# Substitutions in a minibinder against a DUF1795 domain-containing protein

The target was a DUF1795 domain-containing protein from Enterobacterales, or possibly one domain of it: MKTVPFALSEGVLNLPAAVQDHSINVLKFADATLVITRAWDIPAGDEEKYLSQQLGKIKRNMKKVVLGEVADSDIAGIPAREVALRFENQHLMVYEKLAVARVDDHLLAFTLSRMQPFDADADAFWTAIKAGLQPGG

The starting design was a 69-residue minibinder: MKKKIFKVNGIIVDIYIEDDEIIFEAEKDGKKYELILRKKNKNSYYLARGVDDEDIEIIFKRLIPFLEQ

The site combined an exposed strand, a helix and a largely nonpolar sheet surface. The backbones of binder Asn43, Tyr45 and Leu47 paired with those of target Lys28, Val26 and Ile24. The binder's helix ran past target helix residues Lys57 to Asn61 and on toward target Phe87, Val94 and Met115.

All structures were computed, and whether a substitution strengthened, weakened or maintained binding was likewise calculated, not measured. Each variant was made from and compared with the reference, the best design up to that point. Substituted residues always belonged to the binder.

## Asp55Ser, Arg62Trp and Glu68Gly

All three original residues formed salt bridges: Asp55 with target Arg60, Arg62 with target Glu96, and Glu68 with target Lys28. Arg62 also lay against target Ile58, Met62 and Phe87.

Predicted binding was reduced, and the variant could not be placed reliably on the target. Removing three charge pairs at once was a plausible cause.

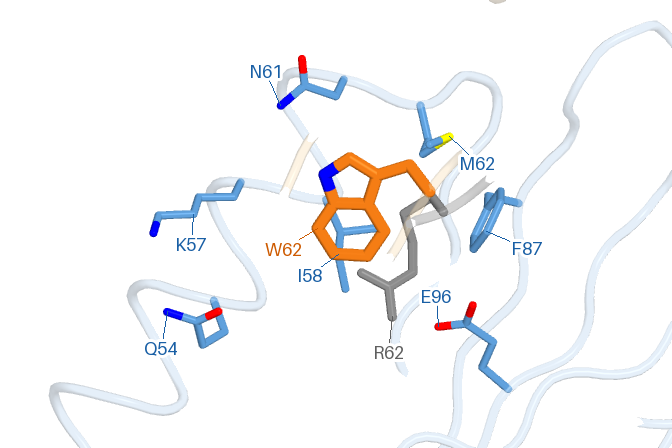
Arg62Trp is shown near target Ile58, Met62, Phe87 and Glu96, with the old side chain gray, the new one orange and target residues blue. Each close-up shows one of several predicted models, with close polar atoms joined by dashes; only those that persist from model to model count as bonds in the text.

## Glu68Ala

Glu68, just past the binder's helix, leaned on target Lys28 and paired with its charge. Here it alone was replaced, by alanine.

Predicted binding was essentially unchanged, and the starting design remained the reference. Ala68 only grazed the lysine, which suggested that this salt bridge contributed little, as is common for exposed charge pairs.

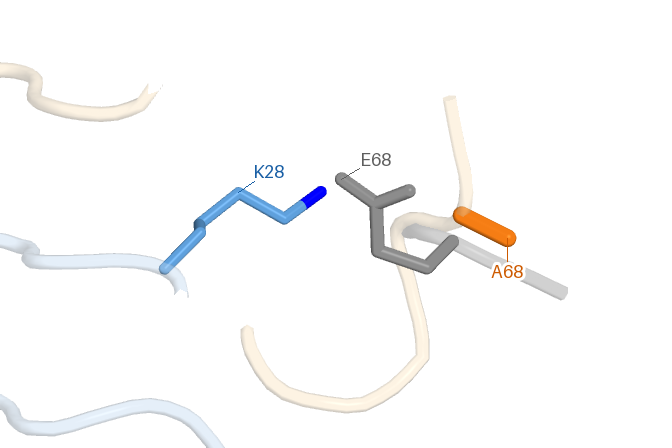
Glu68Ala is shown beside target Lys28.

## Asn43Asp, Ile59Thr and Arg62Tyr

Asn43 shared a backbone hydrogen bond with target Lys28. In the helix, Ile59 rested on target Asn61, and Arg62 reached across nonpolar side chains to target Glu96.

Predicted affinity fell, and no dependable binding arrangement emerged. Tyrosine, like tryptophan, could not supply the salt bridge at position 62, but the accompanying substitutions may also have mattered.

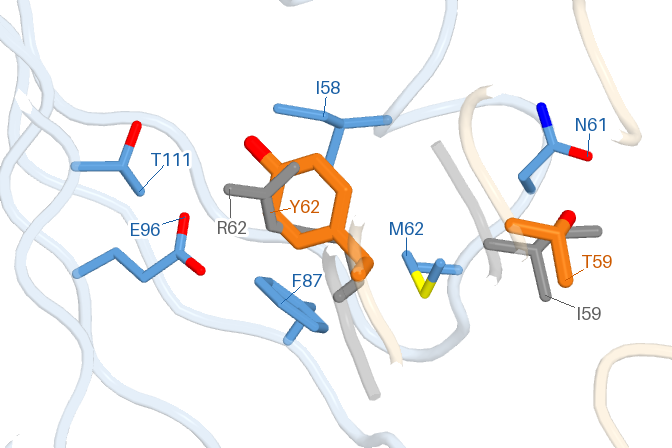
Arg62Tyr and Ile59Thr are shown with target Asn61, Met62, Phe87 and Glu96.

## Tyr45Arg

Tyr45, in the binder's pairing strand, made a backbone hydrogen bond to target Val26 and covered target Val26 and Lys28.

With arginine there, predicted affinity stayed about level, and the substitution was not kept. Arg45 made only glancing contact with target Ser23 through Val26, while binder Phe66 gained contact with target Phe87. The aromatic ring appeared dispensable in this background.

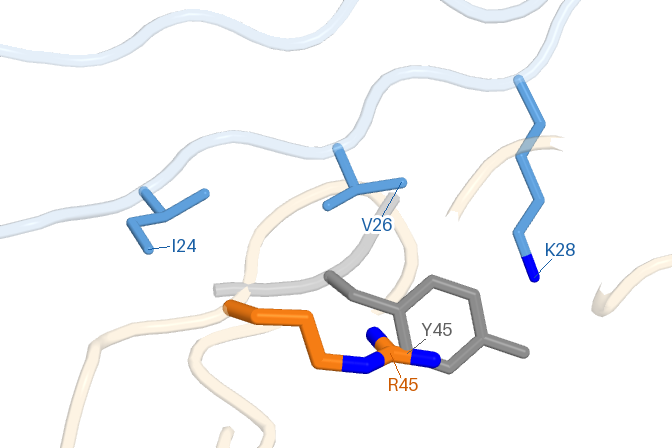
Tyr45Arg is shown against target Ile24, Val26 and Lys28.

## Tyr45Phe, Ile58Asp and Ile59Asn

Tyr45, over target Val26 and Lys28, lost its hydroxyl, and two helix isoleucines became polar. Binder Ile58 had touched target Lys57 and Ile58, and binder Ile59 had touched target Asn61.

The result was a predicted loss, with the binder's placement uncertain. Putting polar groups on the helix's packing face seemed the likeliest cause, since they are costly to remove from water.

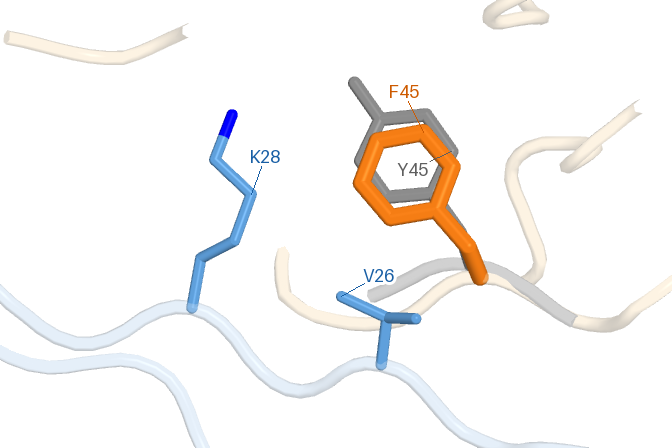
Tyr45Phe is shown near target Val26 and Lys28, with the variant laid onto the earlier design's pose.

## Lys61Leu

Lys61, in the binder's helix, lay near target Ile24 and Thr37 but scarcely touched them.

Leucine improved predicted binding greatly, and this variant became the reference. Leu61 settled against target Ile24. Elsewhere, binder Asn9 hydrogen-bonded to the backbone of target Arg60, binder Lys40 paired with target Glu10, and binder Pro65 met target Val94. Exchanging a charge for a hydrocarbon beside a nonpolar residue probably let the whole interface seat better.

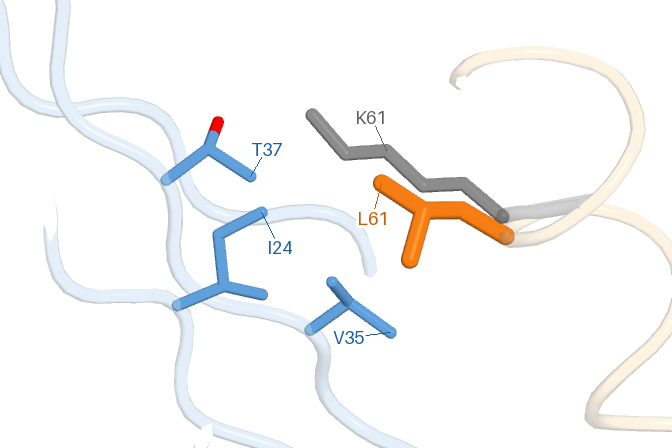
Lys61Leu is shown with target Ile24, Val35 and Thr37.

## Lys40Asn, Arg62Ile and Phe66Thr

Strand residue Lys40 bonded to target Ser9 and Glu10, and Arg62 paired with target Glu96. Phe66, at the helix's end, spread over target Phe87, Asn89, Leu92, Val94 and Met115.

Predicted binding was weaker. Asn40 kept the bond to target Ser9 and Ile62 still touched target Met62 and Phe87, but both salt bridges disappeared. Thr66 reached only target Asn89. Lost charge pairing and reduced nonpolar coverage could each have contributed.

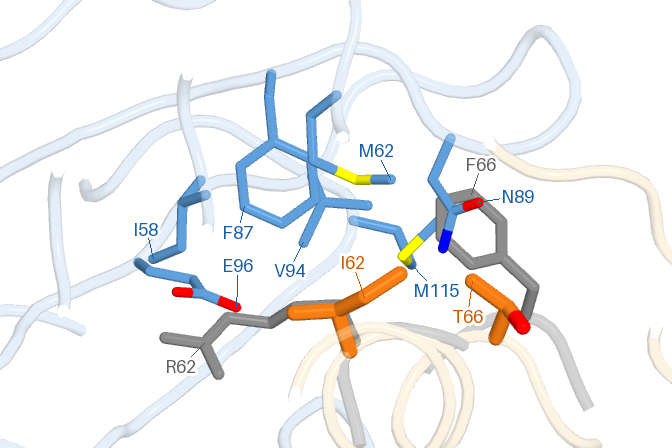
Arg62Ile and Phe66Thr are shown with target Met62, Phe87, Asn89, Val94 and Glu96.

## Asp55Leu, Leu61Met and Pro65Arg

Along the helix, Asp55 bonded to target Arg60 and Asn61, Leu61 touched target Ile24, and Pro65 sat on target Val94 and Ser113.

Predicted affinity fell sharply, leaving no trustworthy arrangement to inspect. A long, charged arginine may have fitted poorly in proline's compact space, and Leu55 could not make aspartate's polar bonds, but neither effect was isolated.

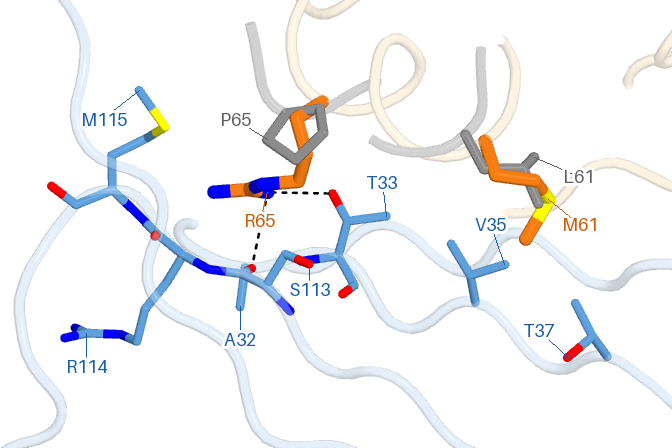
Pro65Arg and Leu61Met are shown near target Thr33, Val35, Thr37, Ser113 and Met115.

## Tyr46Lys, Glu54Asp and Glu68Asp

Tyr46, in the pairing strand, only brushed target Ile24 and Asn25. Glu54 and Glu68, toward opposite ends of the helix, paired with target Lys57 and Lys28, respectively.

There was no clear predicted gain or loss, so the reference stood. Both aspartates preserved the salt bridges and Lys46 remained peripheral, suggesting that the shorter acids had enough reach.

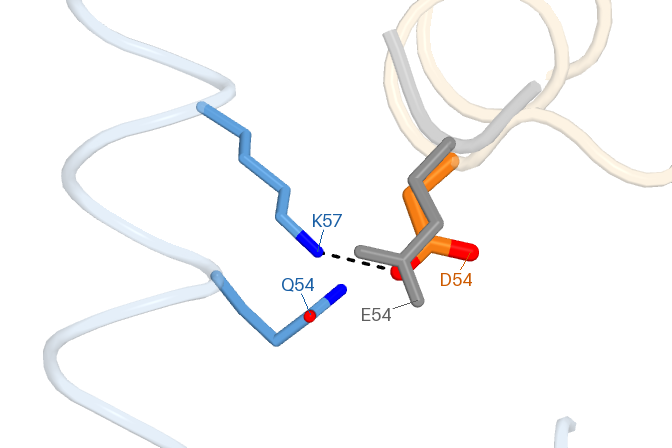
Glu54Asp is shown beside target Gln54 and Lys57.

## Leu37Thr, Asn43Trp and Tyr45Lys

Strand residue Leu37 touched target Val26, while Asn43 and Tyr45 made backbone hydrogen bonds to target Lys28 and Val26.

A large predicted loss followed. Thr37 still touched target Val26, but Trp43 and Lys45 had no lasting contacts, and binder Leu47 lost its backbone bond to target Ile24. The strand pairing had apparently come apart. Since arginine had been tolerated at position 45, positive charge there seemed an insufficient explanation.

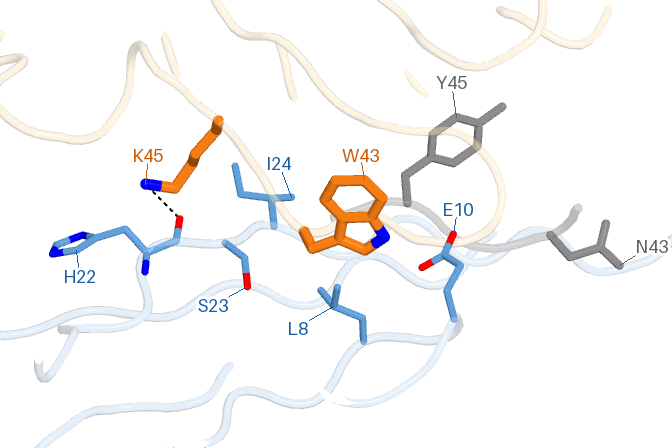
Tyr45Lys and Asn43Trp are shown near target Glu10, His22, Ser23 and Ile24, with the old binder laid onto the new pose.

## Glu54Asp, Ile58Leu and Phe66Leu

In the helix, Glu54 paired with target Lys57, binder Ile58 lay against target Lys57 and Ile58, and Phe66 covered the patch around target Leu92, Val94 and Met115.

Predicted affinity rose, and all three substitutions entered the reference. Asp54 and Leu58 kept their predecessors' contacts, while Leu66 touched target Asn89, Gln90 and Met115. Binder Lys40 lost its salt bridge, and binder Glu68 drew away from target Lys28. The contacts did not explain the gain.

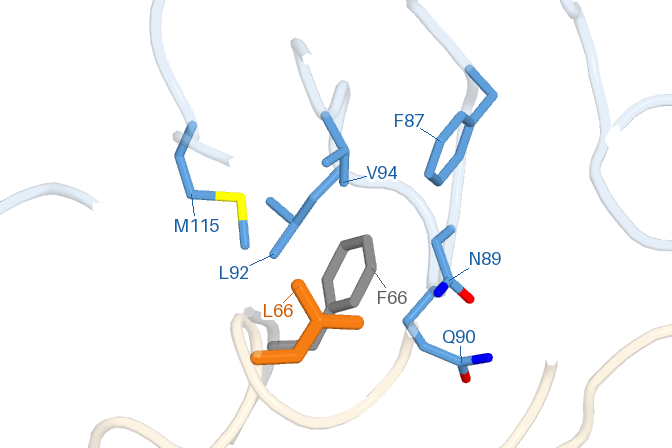
Phe66Leu is shown among target Phe87, Asn89, Gln90, Leu92, Val94 and Met115.

## Val8Arg, Asp55Asn and Leu66Asp

Val8, in the first strand, sat loosely near target Asn61 and Met62. Asp55 bonded to target Arg60 and Asn61, and Leu66 touched target Asn89, Gln90 and Met115.

Predicted binding was much weaker. Arg8 leaned on target Asn61 and Met62, but Asn55 lost the polar bonds and Asp66 retained only target Asn89. A missing salt bridge and a carboxylate beside a nonpolar patch were both likely costs.

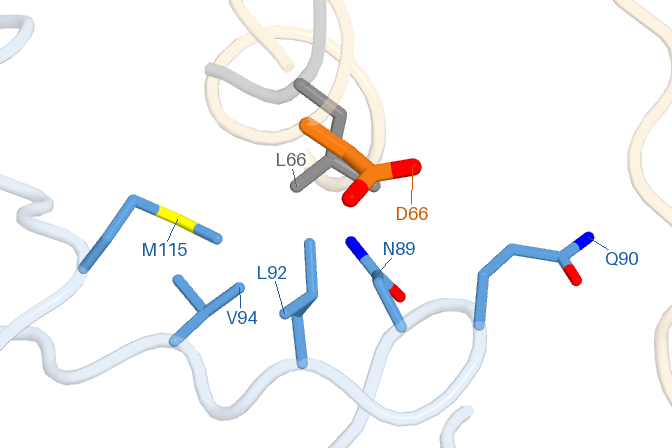
Leu66Asp is shown with target Asn89, Gln90, Leu92, Val94 and Met115.

## Tyr45Phe, Leu58Pro and Ile64Ala

Tyr45 and helix residue Ile64 both rested on target Val26, while Leu58 touched target Lys57 and Ile58.

This combination reduced predicted binding. Phe45 kept its backbone bond, and Ala64 gained one to target Lys28, but neither side chain covered target Val26. Pro58 lost target Ile58. Thinner packing probably contributed, as may proline's tendency to distort a helix.

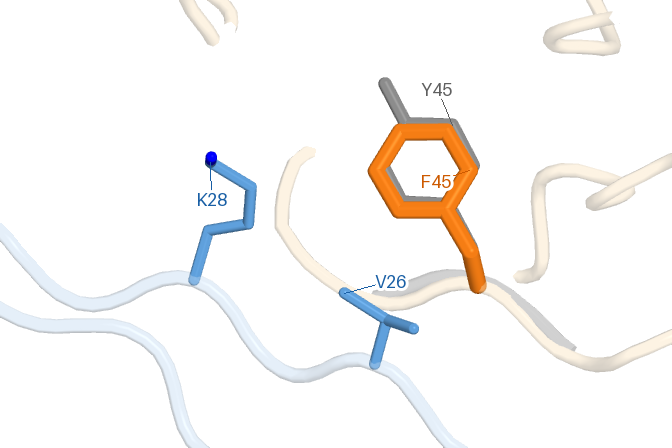
Tyr45Phe is shown beside target Val26 and Lys28.

## Glu25Lys, Tyr46Lys and Glu68Asp

Neither Glu25, in the third strand, nor Glu68 had a persistent target contact in this reference. Tyr46 skimmed target Ile24 and Asn25.

Predicted binding was stronger, and the variant became the reference. Asp68 formed a salt bridge with target Lys28, while both new lysines made little or no contact. The bridge or the more positive overall charge might have helped. However, Tyr46Lys and Glu68Asp had appeared in an earlier variant without a predicted gain, so the cause remained unresolved.

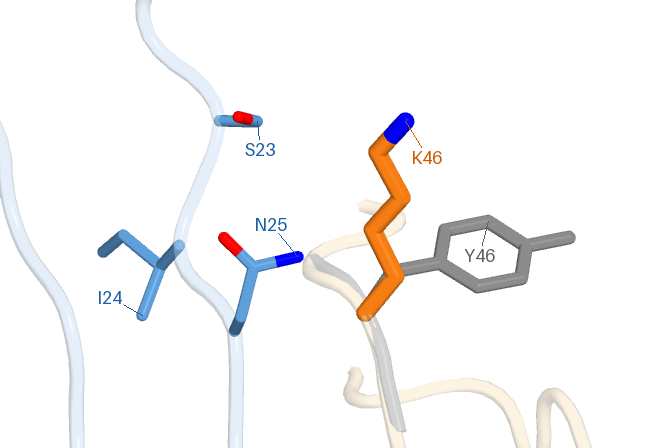
Tyr46Lys is shown near target Ser23, Ile24 and Asn25.

## Lys40Leu, Leu58Tyr and Leu66Arg

In the new reference, Lys40 bonded to target Ser9 and Glu10. Leu58 touched target Lys57 and Ile58, and Leu66 covered target Asn89, Leu92, Val94 and Met115.

Predicted affinity dropped steeply. Tyr58 and Arg66 added hydrogen bonds to target Gln54 and Asn89, respectively, but Leu40 lost both polar bonds and binder Ile59 and Arg62 each lost some packing. The new bonds apparently could not offset these losses or the charge on the nonpolar patch.

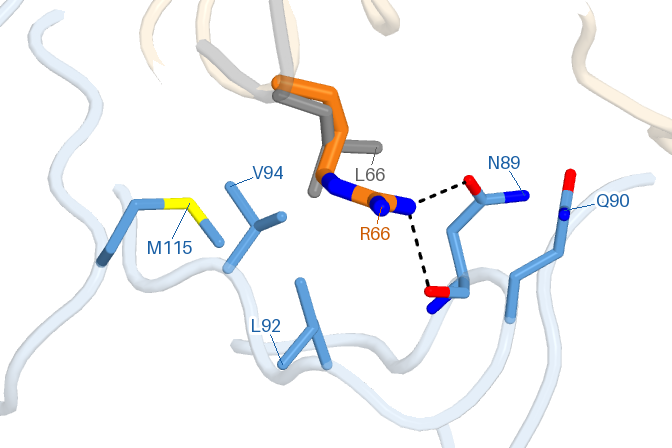
Leu66Arg is shown among target Asn89, Gln90, Leu92, Val94 and Met115.

## Leu63Val

Helix residue Leu63 made only marginal contact with target Asn89.

Valine brought a predicted loss, although its own contact was equally marginal. The backbone bond from binder Lys7 moved from target Asn89 to Gln90, and binder Tyr45 and Ile59 lost packing against target Val26 and Met62, respectively. The effect was probably indirect: valine, smaller and less suited to helices, may have altered how the helix sat within the binder.

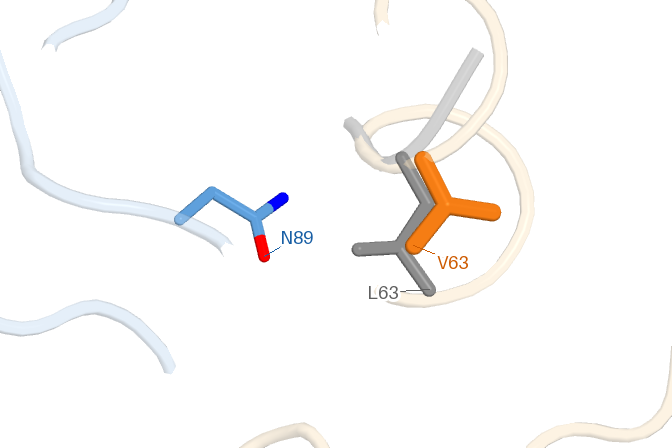
Leu63Val is shown near target Asn89.

## Val8Asn, Asn9Tyr and Glu57Tyr

Val8 rested on target Met62, loop residue Asn9 hydrogen-bonded to target Asn61, and helix residue Glu57 hardly reached target Ile24.

Predicted binding was greatly reduced. Asn8 and Tyr9 bonded to the target backbone at Asn61 and Met62, and Tyr57 met target Ile24. Yet binder Leu37 and Tyr45 lost packing against target Val26 and Lys28, respectively, suggesting that the new contacts came at the expense of the fit along the strand.

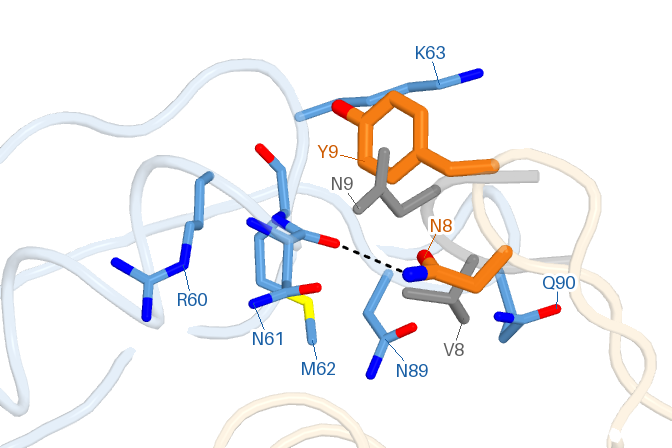
Asn9Tyr and Val8Asn are shown with target Asn61, Met62, Lys63 and Gln90.

## Val8Met, Ile59Met and Leu63Ile

Val8 and Ile59 both touched target Met62, Ile59 also met target Asn61, and Leu63 grazed target Asn89. All three stayed nonpolar.

The predicted loss was large. Met8 kept target Met62, but Met59 lost it, and binder Pro65 and Leu66 both left target Val94. Ile63 remained marginal, and binder Lys7 switched partners as it had with Leu63Val. Side-chain shape seemed to matter here, though no single substitution could be blamed.

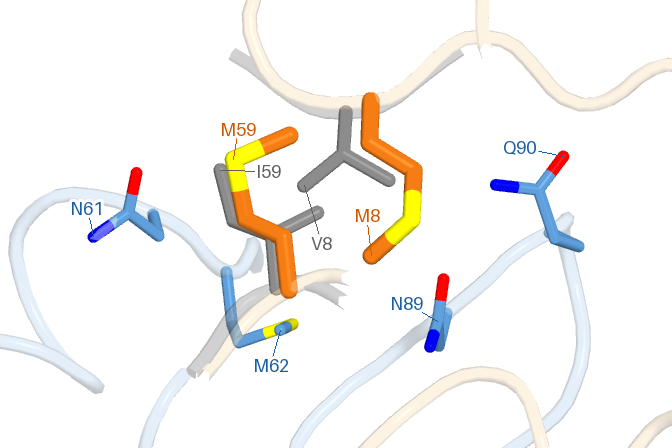
Val8Met and Ile59Met are shown with target Asn61, Met62, Asn89 and Gln90.

## Phe6Lys, Lys7Val and Ser44Glu

In the first strand, Phe6 brushed target Asn89 and Gln90, and the Lys7 backbone bonded to target Asn89. Ser44, in the pairing strand, lay loosely by target Val26 and Leu27.

Predicted affinity fell. Glu44 gained contact with target Leu27, but Val7 lost the backbone bond and Lys6 stayed peripheral. Binder Tyr45 and Ile59 also lost some packing, perhaps because the altered strands shifted the binder's fold.

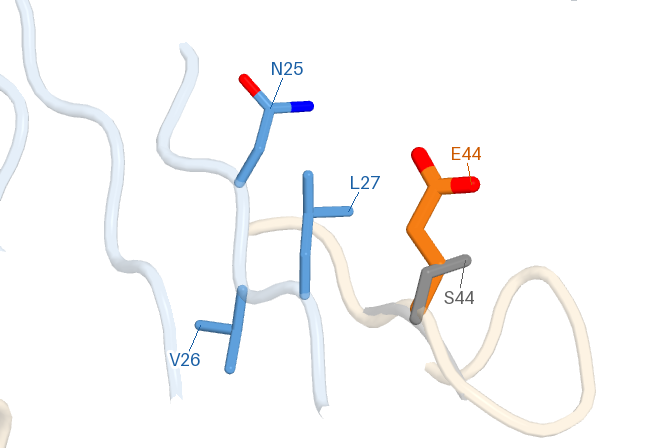
Ser44Glu is shown beside target Asn25, Val26 and Leu27.

## The final design

The best design overall came from the Glu25Lys, Tyr46Lys and Glu68Asp variant, which also carried Lys61Leu, Glu54Asp, Ile58Leu and Phe66Leu. Its predicted binding was far stronger than that of the starting design, and its interface was modelled with confidence.

Its sequence was: MKKKIFKVNGIIVDIYIEDDEIIFKAEKDGKKYELILRKKNKNSYKLARGVDDDDIELIFLRLIPLLDQ

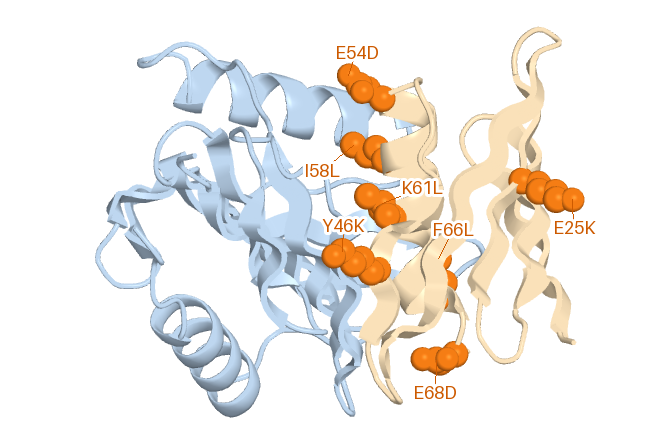
The final complex is shown with the target pale blue, the binder pale orange and side chains that differ from the start as orange spheres.

## What the predictions favored

The predictions favored backbone pairing from binder positions 43, 45 and 47 to target Lys28, Val26 and Ile24, alongside a helix with a nonpolar face. The clearest preference was for leucine over lysine at binder position 61, against target Ile24 and Val35. The face also used aliphatic residues at positions 58, 59 and 64, compact proline at 65, and leucine or phenylalanine at 66 over target Leu92, Val94 and Met115.

Complementary polar groups surrounded this packing. Binder Arg62 paired with target Glu96, binder Asp55 with target Arg60, binder Lys40 with target Glu10, and binder Asn9 with target Asn61, although evidence for their importance came only from combined substitutions. Either acid served at binder position 54, and position 68 and the side chain at 45 allowed some variation.

The predictions argued against valine in place of binder Leu63, despite its minimal target contact. They also disfavored combinations that put charge at binder positions 65 or 66, placed aspartate or proline at 58, replaced Asp55 or Arg62, or disrupted the strand pairing.